Scientist: How does an antibody grip a site where greasy side chains lie among charged ones, across helices and loops, when burying an unpaired charge is costly? The target is a DUF3717 domain-containing protein, possibly a single domain of it: MNQPDSSAPVPPDAVSIAEIEAAINVWRNRSPAPTGPDELLVLCAEARVLADVYGVMIVSCSTSVPRSSLTATQAAALLGART

The starting antibody Fv is: VH: QVQLQESGPGLVKPSQTLSLTCSFSGFSLSTSGVAVGWIRQPSGKGLEWLAHISWDDDKYYNPSLKSRLTISKDTSKNQVSLKITSVTAADTAVYFCAHRSEDVDSFDYWGQGTLVTVSS VL: DIQMTQSTSSLSASVGDRVTITCRASQSVLFMLNWYQQKPGKAVKLLIYYLDYSFSGVPSRFSGSGSGTDYTLTISSLQQEDFATYFCQQVLGSSLTFGQGTKLEIK

A model of the two together, with the target as the first chain:
């Protein structure tokens, strides 16, 4: 899990870009590697929905987003990365 | 087997509207997670994404060209169309259509391309 | 928006060589990076998606990797059919931008 750096604290009801990136890496690491040359690996839905949050943050130059702004699936994916 | 075929006018005069059609087989735009997109390549240059349209009719446009682009689909005919208004010589390129799926988040199957030349 | 730069436009190599092709993003795109192969007169082919996943039918000599904003496509032992132009593409941002391409030519 990434820690907020010293440049700005994250409000209690917000999710930092570092936290989003860490959660994405957790879900990506849970995905199995392909076992054959023709097997298509499909990234799990949790990593994909969190990558959407990260992408919007990059384009908008945001370092955090309110937890309330996440969809139910995004919030569940973020929570599931901690378990 | 996924196949896509572009068709277009070949030659278009400046200031006119360029209309392109992608006809495809081996998949349906009624399938969740499926999209068809357009990419162009000016001669000797790189690839430029233009737009794509998803199974649920969401439309995505290259922000630098958005005011000139209109993408649409006809799911029953297995066709996707792109219009580019007010063309100039800078729009001369080979135009490709391509299948996109959210499973791989990429353009995984492409047509052969069709050349469009903008010339008076 | 996120810019992708392939600073090497042309690269010469021999059959059997290990070749690396690089792509730099203006900001980290994480794993949201694809590699494509283009040969004259042929449909463009997807090689690598999600940074390092091989697409169906792609030979194992092709691999992708990345760290920070630097991304690489590696061909471990170059074959005659691998002479082509290679493009990276980011799919994280609102614009799906490609690098300028790197043409791999026979030495």
């Amino acid at each position: 899990m990434n820690q907020p750096d010293s440049s700005a604290p994250v409000p209690p009801d917000a999710v930092s870009i570092a936290e989003i990136e860490a959660a994405i890496n957790v879900w990506r690491n849970r995905s199995p590697a392909p076992t054959g040359p023709d097997e298509l690996l499909v990234l799990c839905a949790e990593a994909r929905v969190l990558a959407d949050v990260y992408g919007v943050m990059i384009v908008s130059c945001s370092t955090s987003v309110p937890r309330s702004s996440l969809t139910a699936t995004q919030a569940a994916a973020l929570l599931g990365a901690r378990t | 087997q996924v196949q896509l075929q572009e068709s277009g006018p070949g030659l278009v005069k400046p200031s006119q509207t360029l209309s392109l059609t992608c006809s495809f087989s081996g998949f349906s735009l009624s399938t969740s997670g499926v999209a068809v997109g357009w990419i162009r390549q000016p001669s000797g240059k790189g690839l430029e994404w233009l737009a794509h349209i998803s199974w649920d009719d969401d439309k995505y446009y290259n922000p630098s060209l958005k005011s000139r682009l209109t993408i649409s689909k006809d799911t029953s005919k297995n066709q996707v169309s792109l219009k580019i208004t007010s063309v100039t010589a800078a729009d001369t390129a080979v135009y490709f259509c391509a299948h996109r799926s959210e499973d791989v988040d990429s353009f995984d199957y492409w047509g052969q391309g069709t050349l469009v030349t903008v010339s008076s | 928006d996120i810019q992708m730069t392939q600073s090497t436009s042309s690269l010469s190599a021999s059959v059997g060589d290990r070749v690396t092709i690089t792509c730099r993003a203006s900001q980290s795109v994480l794993f949201m990076l694809n590699w494509y192969q283009q040969k004259p007169g042929k449909a463009v082919k997807l090689l690598i998606y999600y940074l390092d996943y091989s697409f169906s039918g792609v030979p194992s000599r092709f691999s992708g990797s990345g760290s920070g904003t630097d991304y690489t496509l590696t061909i471990s032992s170059l074959q005659q059919e691998d002479f082509a132009t290679y493009f990276c593409q980011q799919v994280l941002g609102s614009s799906l931008t490609f690098g300028q391409g790197t043409k791999l030519e026979i030495k």

Colleague: Every structure and outcome here is computed, not measured. Numbering is sequential along each chain, without an antibody scheme. I call the binder's residues heavy or light, and the rest are the target's. The starting design, our first template, has no reliable predicted pose.

Scientist: What does V to T at heavy position 104 do?

Colleague: The prediction is essentially unchanged. Adding a hydroxyl leaves the pose unresolved, and the template stays.

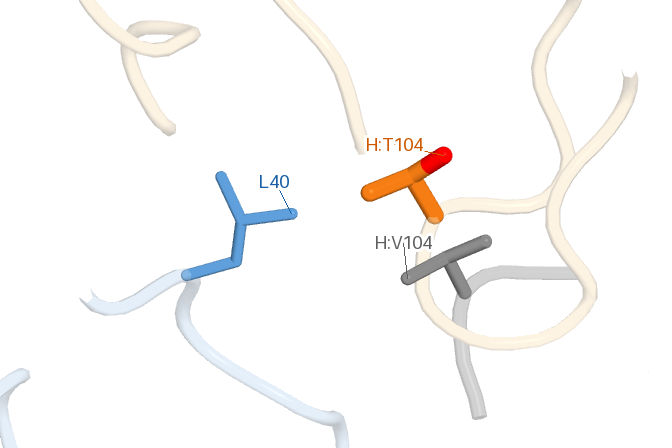
Heavy V to T at position 104 near target L40, with the old side chain gray, the new one orange and the target blue. Throughout, dashed lines are the polar contacts of just the one model drawn; a bond that most other predictions lack is treated as absent in the text.

Scientist: And S to T at heavy position 32, with Y to T at light position 53?

Colleague: That variant comes out behind in the prediction. Neither it nor the template docks convincingly, so contacts offer no explanation.

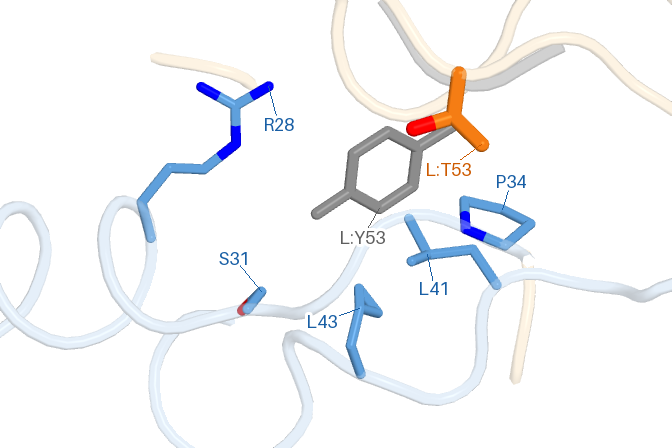
Light Y to T at position 53, with target R28, P34 and L41.

Scientist: What about D to M at heavy position 105, with G to I at light position 93?

Colleague: That is a large predicted gain, and it becomes the template. A defined pose appears, with light I93 against G55 and V59, while heavy M105 has no consistent contact. Isoleucine plausibly covers the helix surface that glycine leaves open on the target, but removing the heavy chain's charge could matter too.

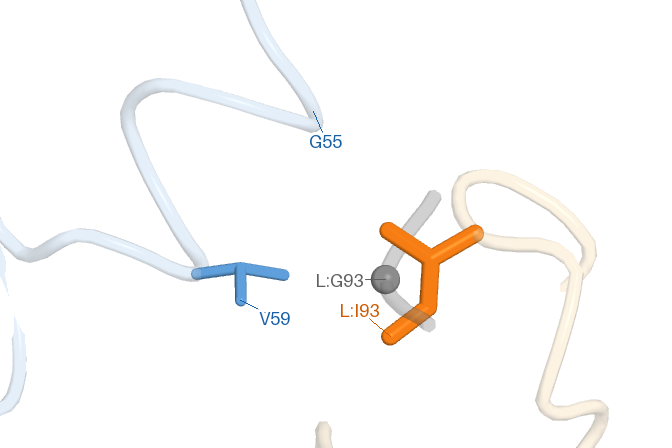
Light G to I at position 93, with target G55 and V59.

Scientist: Suppose the heavy chain takes S to N at position 101 and V to I at position 104.

Colleague: Heavy S101 has no regular partner, and heavy V104 rests on L40. The pair is predicted to stabilize the complex and is carried forward. Heavy N101 grazes L40, and heavy I104 keeps the packing. Its extra carbon may cover the leucine better, though neither substitution is isolated.

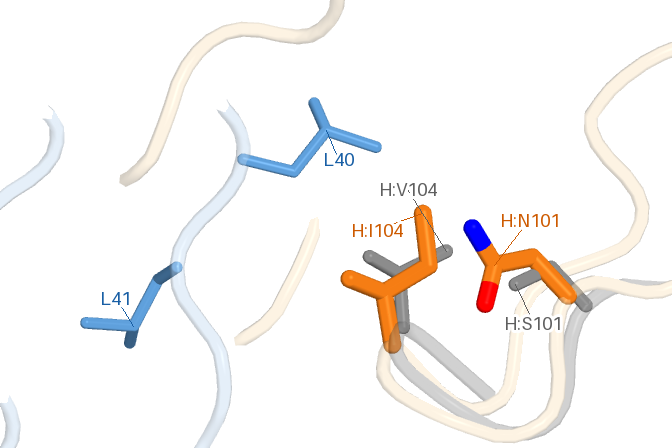
Heavy V to I at position 104 and S to N at position 101, with target L40 and L41.

Scientist: What if I returns to V at heavy position 104, alongside L to I at light position 51?

Colleague: Heavy I104 lies on L40, and light L51 just brushes R28. This variant falls far behind in the prediction. Heavy V104 still meets L40, but light I51 has no lasting contact, and light S28 loses its backbone hydrogen bond to Y54. Branching near the backbone may shift the light loops, although these small contact changes hardly explain so large a loss.

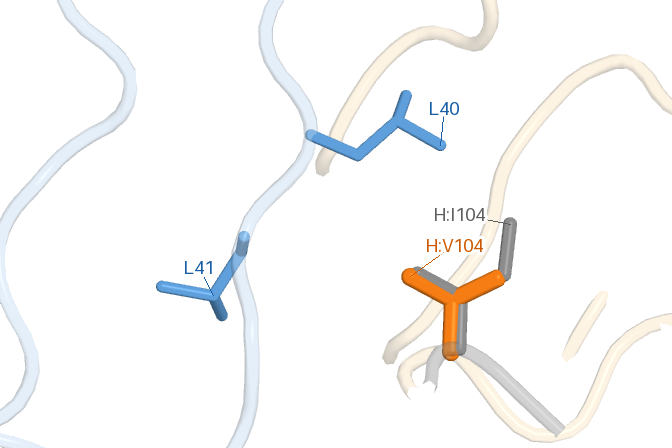
Heavy I to V at position 104, with target L40 and L41.

Scientist: How does Y to T at light position 53 fare alone?

Colleague: The tyrosine sits against P34 and L41, and replacing it is predicted to weaken binding. Light T53 keeps only L41, and light Y49 leaves L40, although heavy D103 gains a salt bridge to R48. Threonine probably lacks the reach to cover the proline.

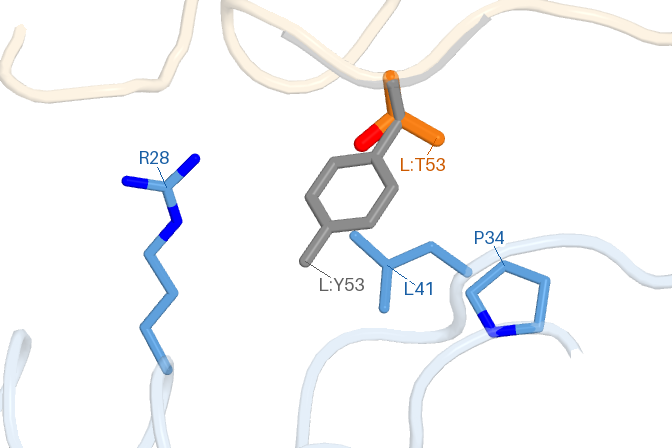
Light Y to T at position 53, with target R28, P34 and L41.

Scientist: Take I to K at heavy position 104, with L to I at light position 92.

Colleague: Heavy I104 covers L40, while light L92 spans A51, Y54 and G55. The result is a predicted loss. Heavy K104 finds no stable partner, and light I92 misses G55. Light Y49 and F55 also leave L40, and light Y49 loses its hydrogen bond to the L41 backbone. New packing by light F31 and M32 apparently cannot offset this, and either substitution could be responsible.

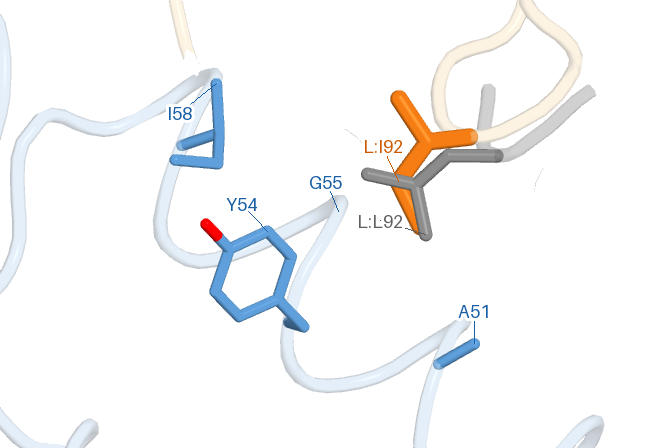
Light L to I at position 92, with target A51, Y54, G55 and I58.

Scientist: And in the light chain, S to L at position 28 with Y to M at position 50?

Colleague: Light S28 hydrogen-bonds through its backbone to Y54. Light Y50 does likewise to R28 and lies across L41 and L43. The pair is predicted to destabilize the complex severely. Light M50 retains those contacts, but light L28 trades its bond for packing against Q3. Light I2 leaves I58 and light L30 leaves I24, suggesting that this edge of the interface slips off the helices.

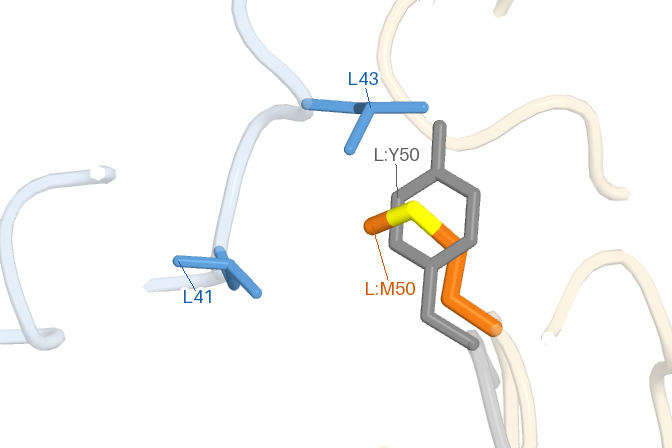
Light Y to M at position 50, with target L41 and L43.

Scientist: What comes of L to Y at light position 51 and L to R at light position 92?

Colleague: Light L51 skims R28, and light L92 covers A51, Y54 and G55. The predicted loss is large, and no reliable pose remains. Arginine probably suits that nonpolar patch poorly, though the bulky tyrosine may contribute.

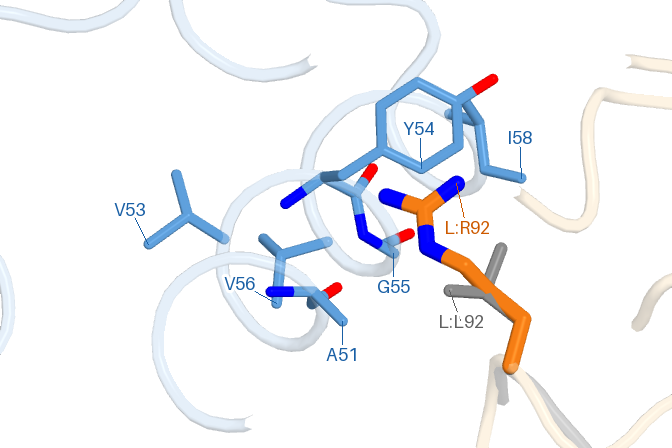
Light L to R at position 92, overlaid on the template's pose, with target A51, Y54, G55 and I58.

Scientist: What about M to F at light position 32?

Colleague: The methionine only just reaches A51. Phenylalanine comes out ahead in the prediction and joins the template. Light F32 nestles against I24, L43 and A51, while light Y53 picks up R28. The rigid ring likely fills a hydrophobic hollow that methionine leaves partly empty.

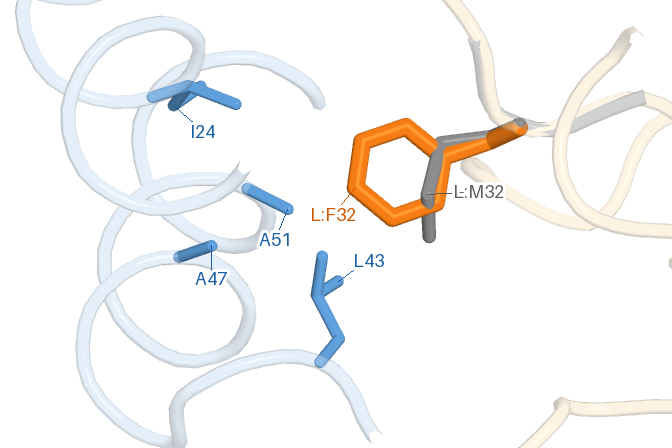
Light M to F at position 32, with target I24, L43, A47 and A51.

Scientist: And L to K at light position 92?

Colleague: In this template the leucine contacts A51, Y54, G55 and I58. Lysine is predicted to weaken binding sharply. It hydrogen-bonds to Y54 and still reaches I58, but gives up A51 and G55. Light F32 also loses L43, and light I93 loses G55. A new hydrogen bond seems poor compensation for disrupted nonpolar packing.

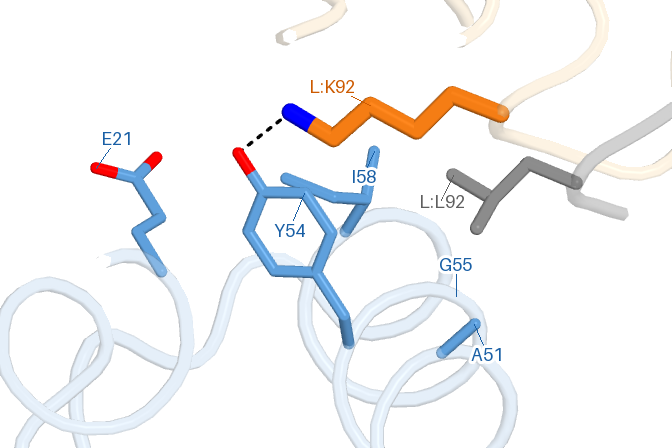
Light L to K at position 92, with target A51, Y54, G55 and I58.

Scientist: How about F to Y at light position 31, with Y to V at light position 50?

Colleague: Light F31 lies against I24, R28 and L43, and light Y50 against L41 and L43. This variant comes out behind in the prediction. Light Y31 gains a hydrogen bond to N25 but loses L43. Light V50 keeps only the backbone bond to R28, and light Y53 leaves P34. Uncovering the target's leucines is a likely cost, and both substitutions may share in it.

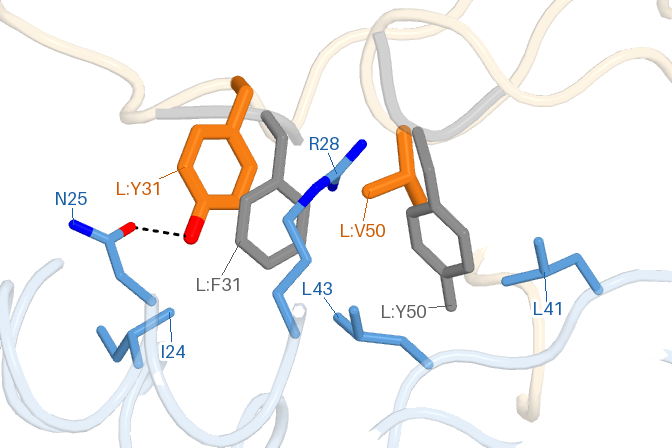
Light F to Y at position 31 and Y to V at position 50, with target I24, N25, R28, L41 and L43.

Scientist: What does F to R at light position 31 do?

Colleague: It replaces the ring touching I24, R28 and L43, and is predicted to destabilize the complex greatly. Light R31 touches only R28, putting positive charges side by side. R28 loses both its salt bridge with light D52 and its bond to the light Y50 backbone. Repulsion probably compounds the lost packing.

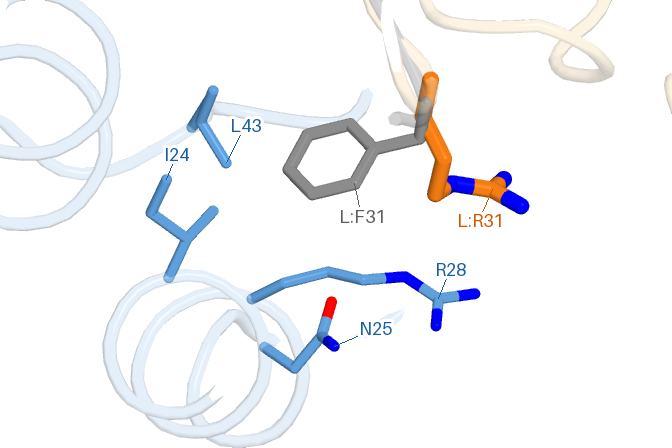
Light F to R at position 31, with target I24, N25, R28 and L43.

Scientist: Consider Y to H at light position 53, with S to G at light position 56.

Colleague: Light Y53 contacts R28, P34 and L41, while light S56 skims P37, D38 and L40. The prediction is about level, so the template stands. Light H53 keeps P34 and L41 and hydrogen-bonds to R28, and light G56 grazes P37. A smaller ring seems able to do much the same job, at least in this pairing.

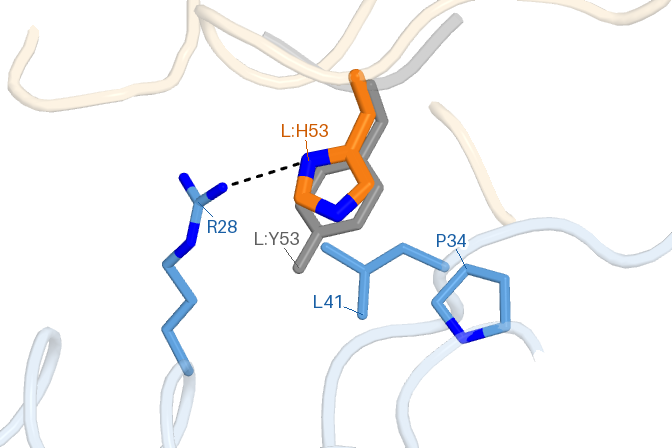
Light Y to H at position 53, with target R28, P34 and L41.

Scientist: And F to V at light position 32, with Y to N at light position 53?

Colleague: Light F32 meets I24, L43 and A51, and light Y53 meets R28, P34 and L41. The variant lands far behind in the prediction, with no trustworthy pose. Removing both rings presumably takes away too much packing surface, but their shares cannot be separated.

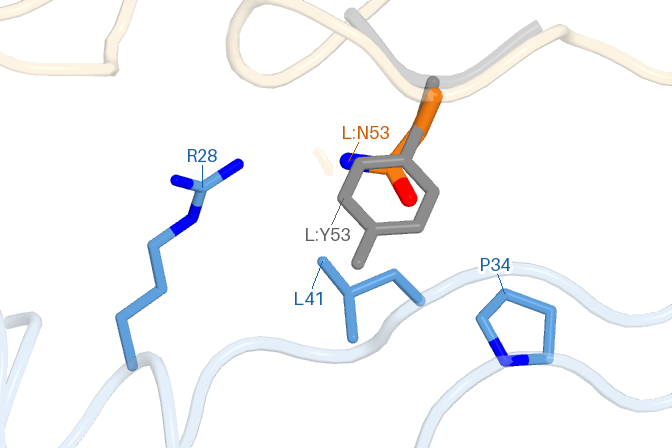
Light Y to N at position 53, with target R28, P34 and L41.

Scientist: What about Y to I at light position 49 and Y to M at light position 50?

Colleague: Light Y49, a framework residue, covers L40 and L41 and hydrogen-bonds to the L41 backbone. Light Y50 covers L41 and L43. Replacing both brings a large predicted loss. Light I49 scarcely reaches L41, and light M50 loses L43 while keeping L41 and the R28 bond. The tyrosines likely hold this target loop together, using broad rings and a hydroxyl that the replacements lack.

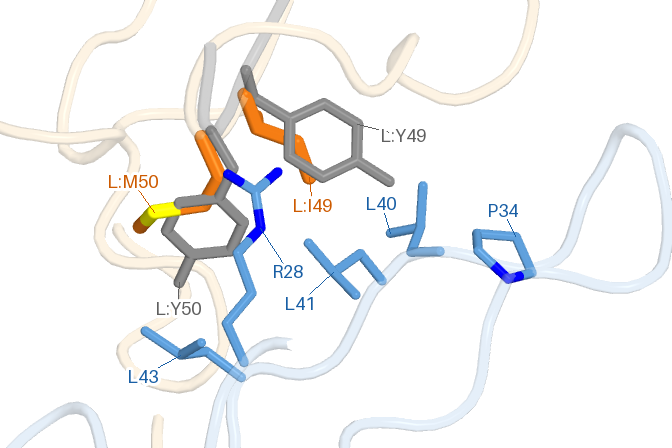
Light Y to M at position 50 and Y to I at position 49, with target R28, L40, L41 and L43.

Scientist: Suppose we have L to N at light position 30 and F to Q at light position 31.

Colleague: Light L30 touches E21, I24 and Y54, and light F31 touches I24, R28 and L43. Predicted binding weakens greatly, and the pose becomes uncertain. Amides are costly to take out of water, so they probably make poor partners for the patch around I24.

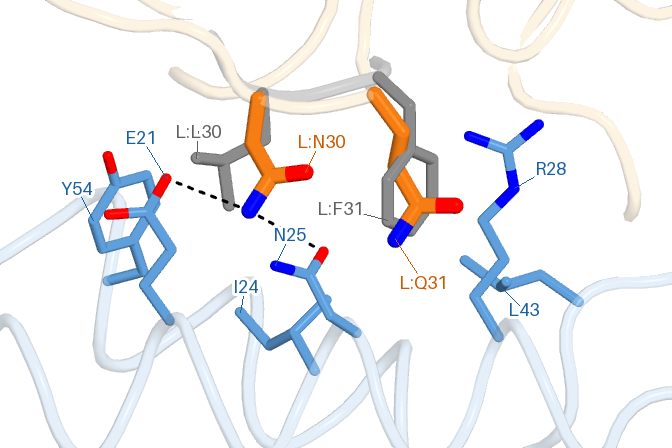
Light F to Q at position 31 and L to N at position 30, with target E21, I24, R28, L43 and Y54.

Scientist: And Y to W at light position 50?

Colleague: The tyrosine rests on L41 and L43, with its backbone bonded to R28. Tryptophan gives a predicted loss. It preserves all of this and adds a hydrogen bond to the L41 backbone, but light Y53 loses R28. The larger ring may crowd its neighbour, though the contacts explain this only partly.

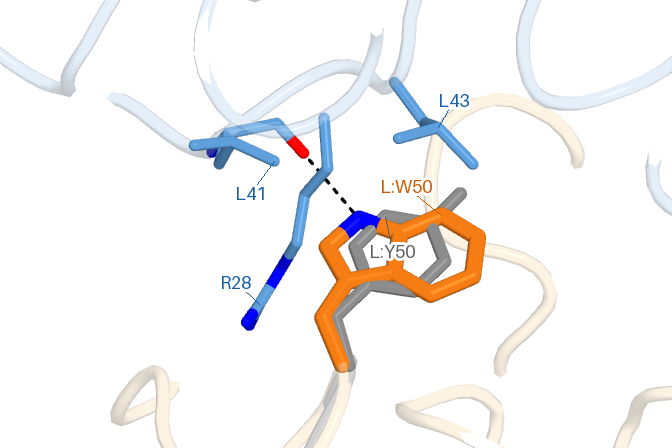
Light Y to W at position 50, with target R28, L41 and L43.

Scientist: Which design is best overall?

Colleague: It carries heavy N101, I104 and M105 with light F32 and I93, and comes out far ahead of the start in the prediction, with a confidently modelled interface: VH: QVQLQESGPGLVKPSQTLSLTCSFSGFSLSTSGVAVGWIRQPSGKGLEWLAHISWDDDKYYNPSLKSRLTISKDTSKNQVSLKITSVTAADTAVYFCAHRNEDIMSFDYWGQGTLVTVSS VL: DIQMTQSTSSLSASVGDRVTITCRASQSVLFFLNWYQQKPGKAVKLLIYYLDYSFSGVPSRFSGSGSGTDYTLTISSLQQEDFATYFCQQVLISSLTFGQGTKLEIK

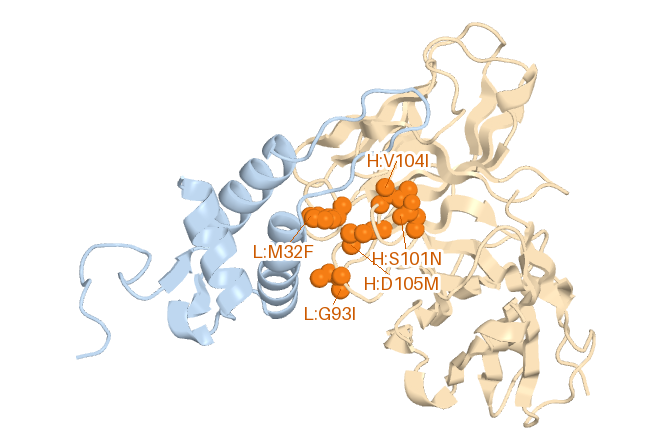
The whole final complex, with the target pale blue, the binder pale orange and side chains that differ from the start as orange spheres.

Scientist: So what does this target want from a binder?

Colleague: The predictions favor a fitted hydrophobic surface, supplied mostly by the light chain. Light L30, F31 and F32 surround I24, with the rings reaching L43, while the aliphatic light L92 and I93 cover the helix from A51 to V59. The target's loop appears to suit rings: tyrosine at light positions 49 and 50, and tyrosine or perhaps histidine at light position 53. Heavy I104 and light F55 cover L40, and the acidic light D52 and heavy D103 pair with R28 and R48, respectively.

The predictions disfavor positive charge at light positions 31 and 92, small polar residues at light position 53, and tryptophan at light position 50. They also argue against giving up nonpolar packing to gain a hydrogen bond.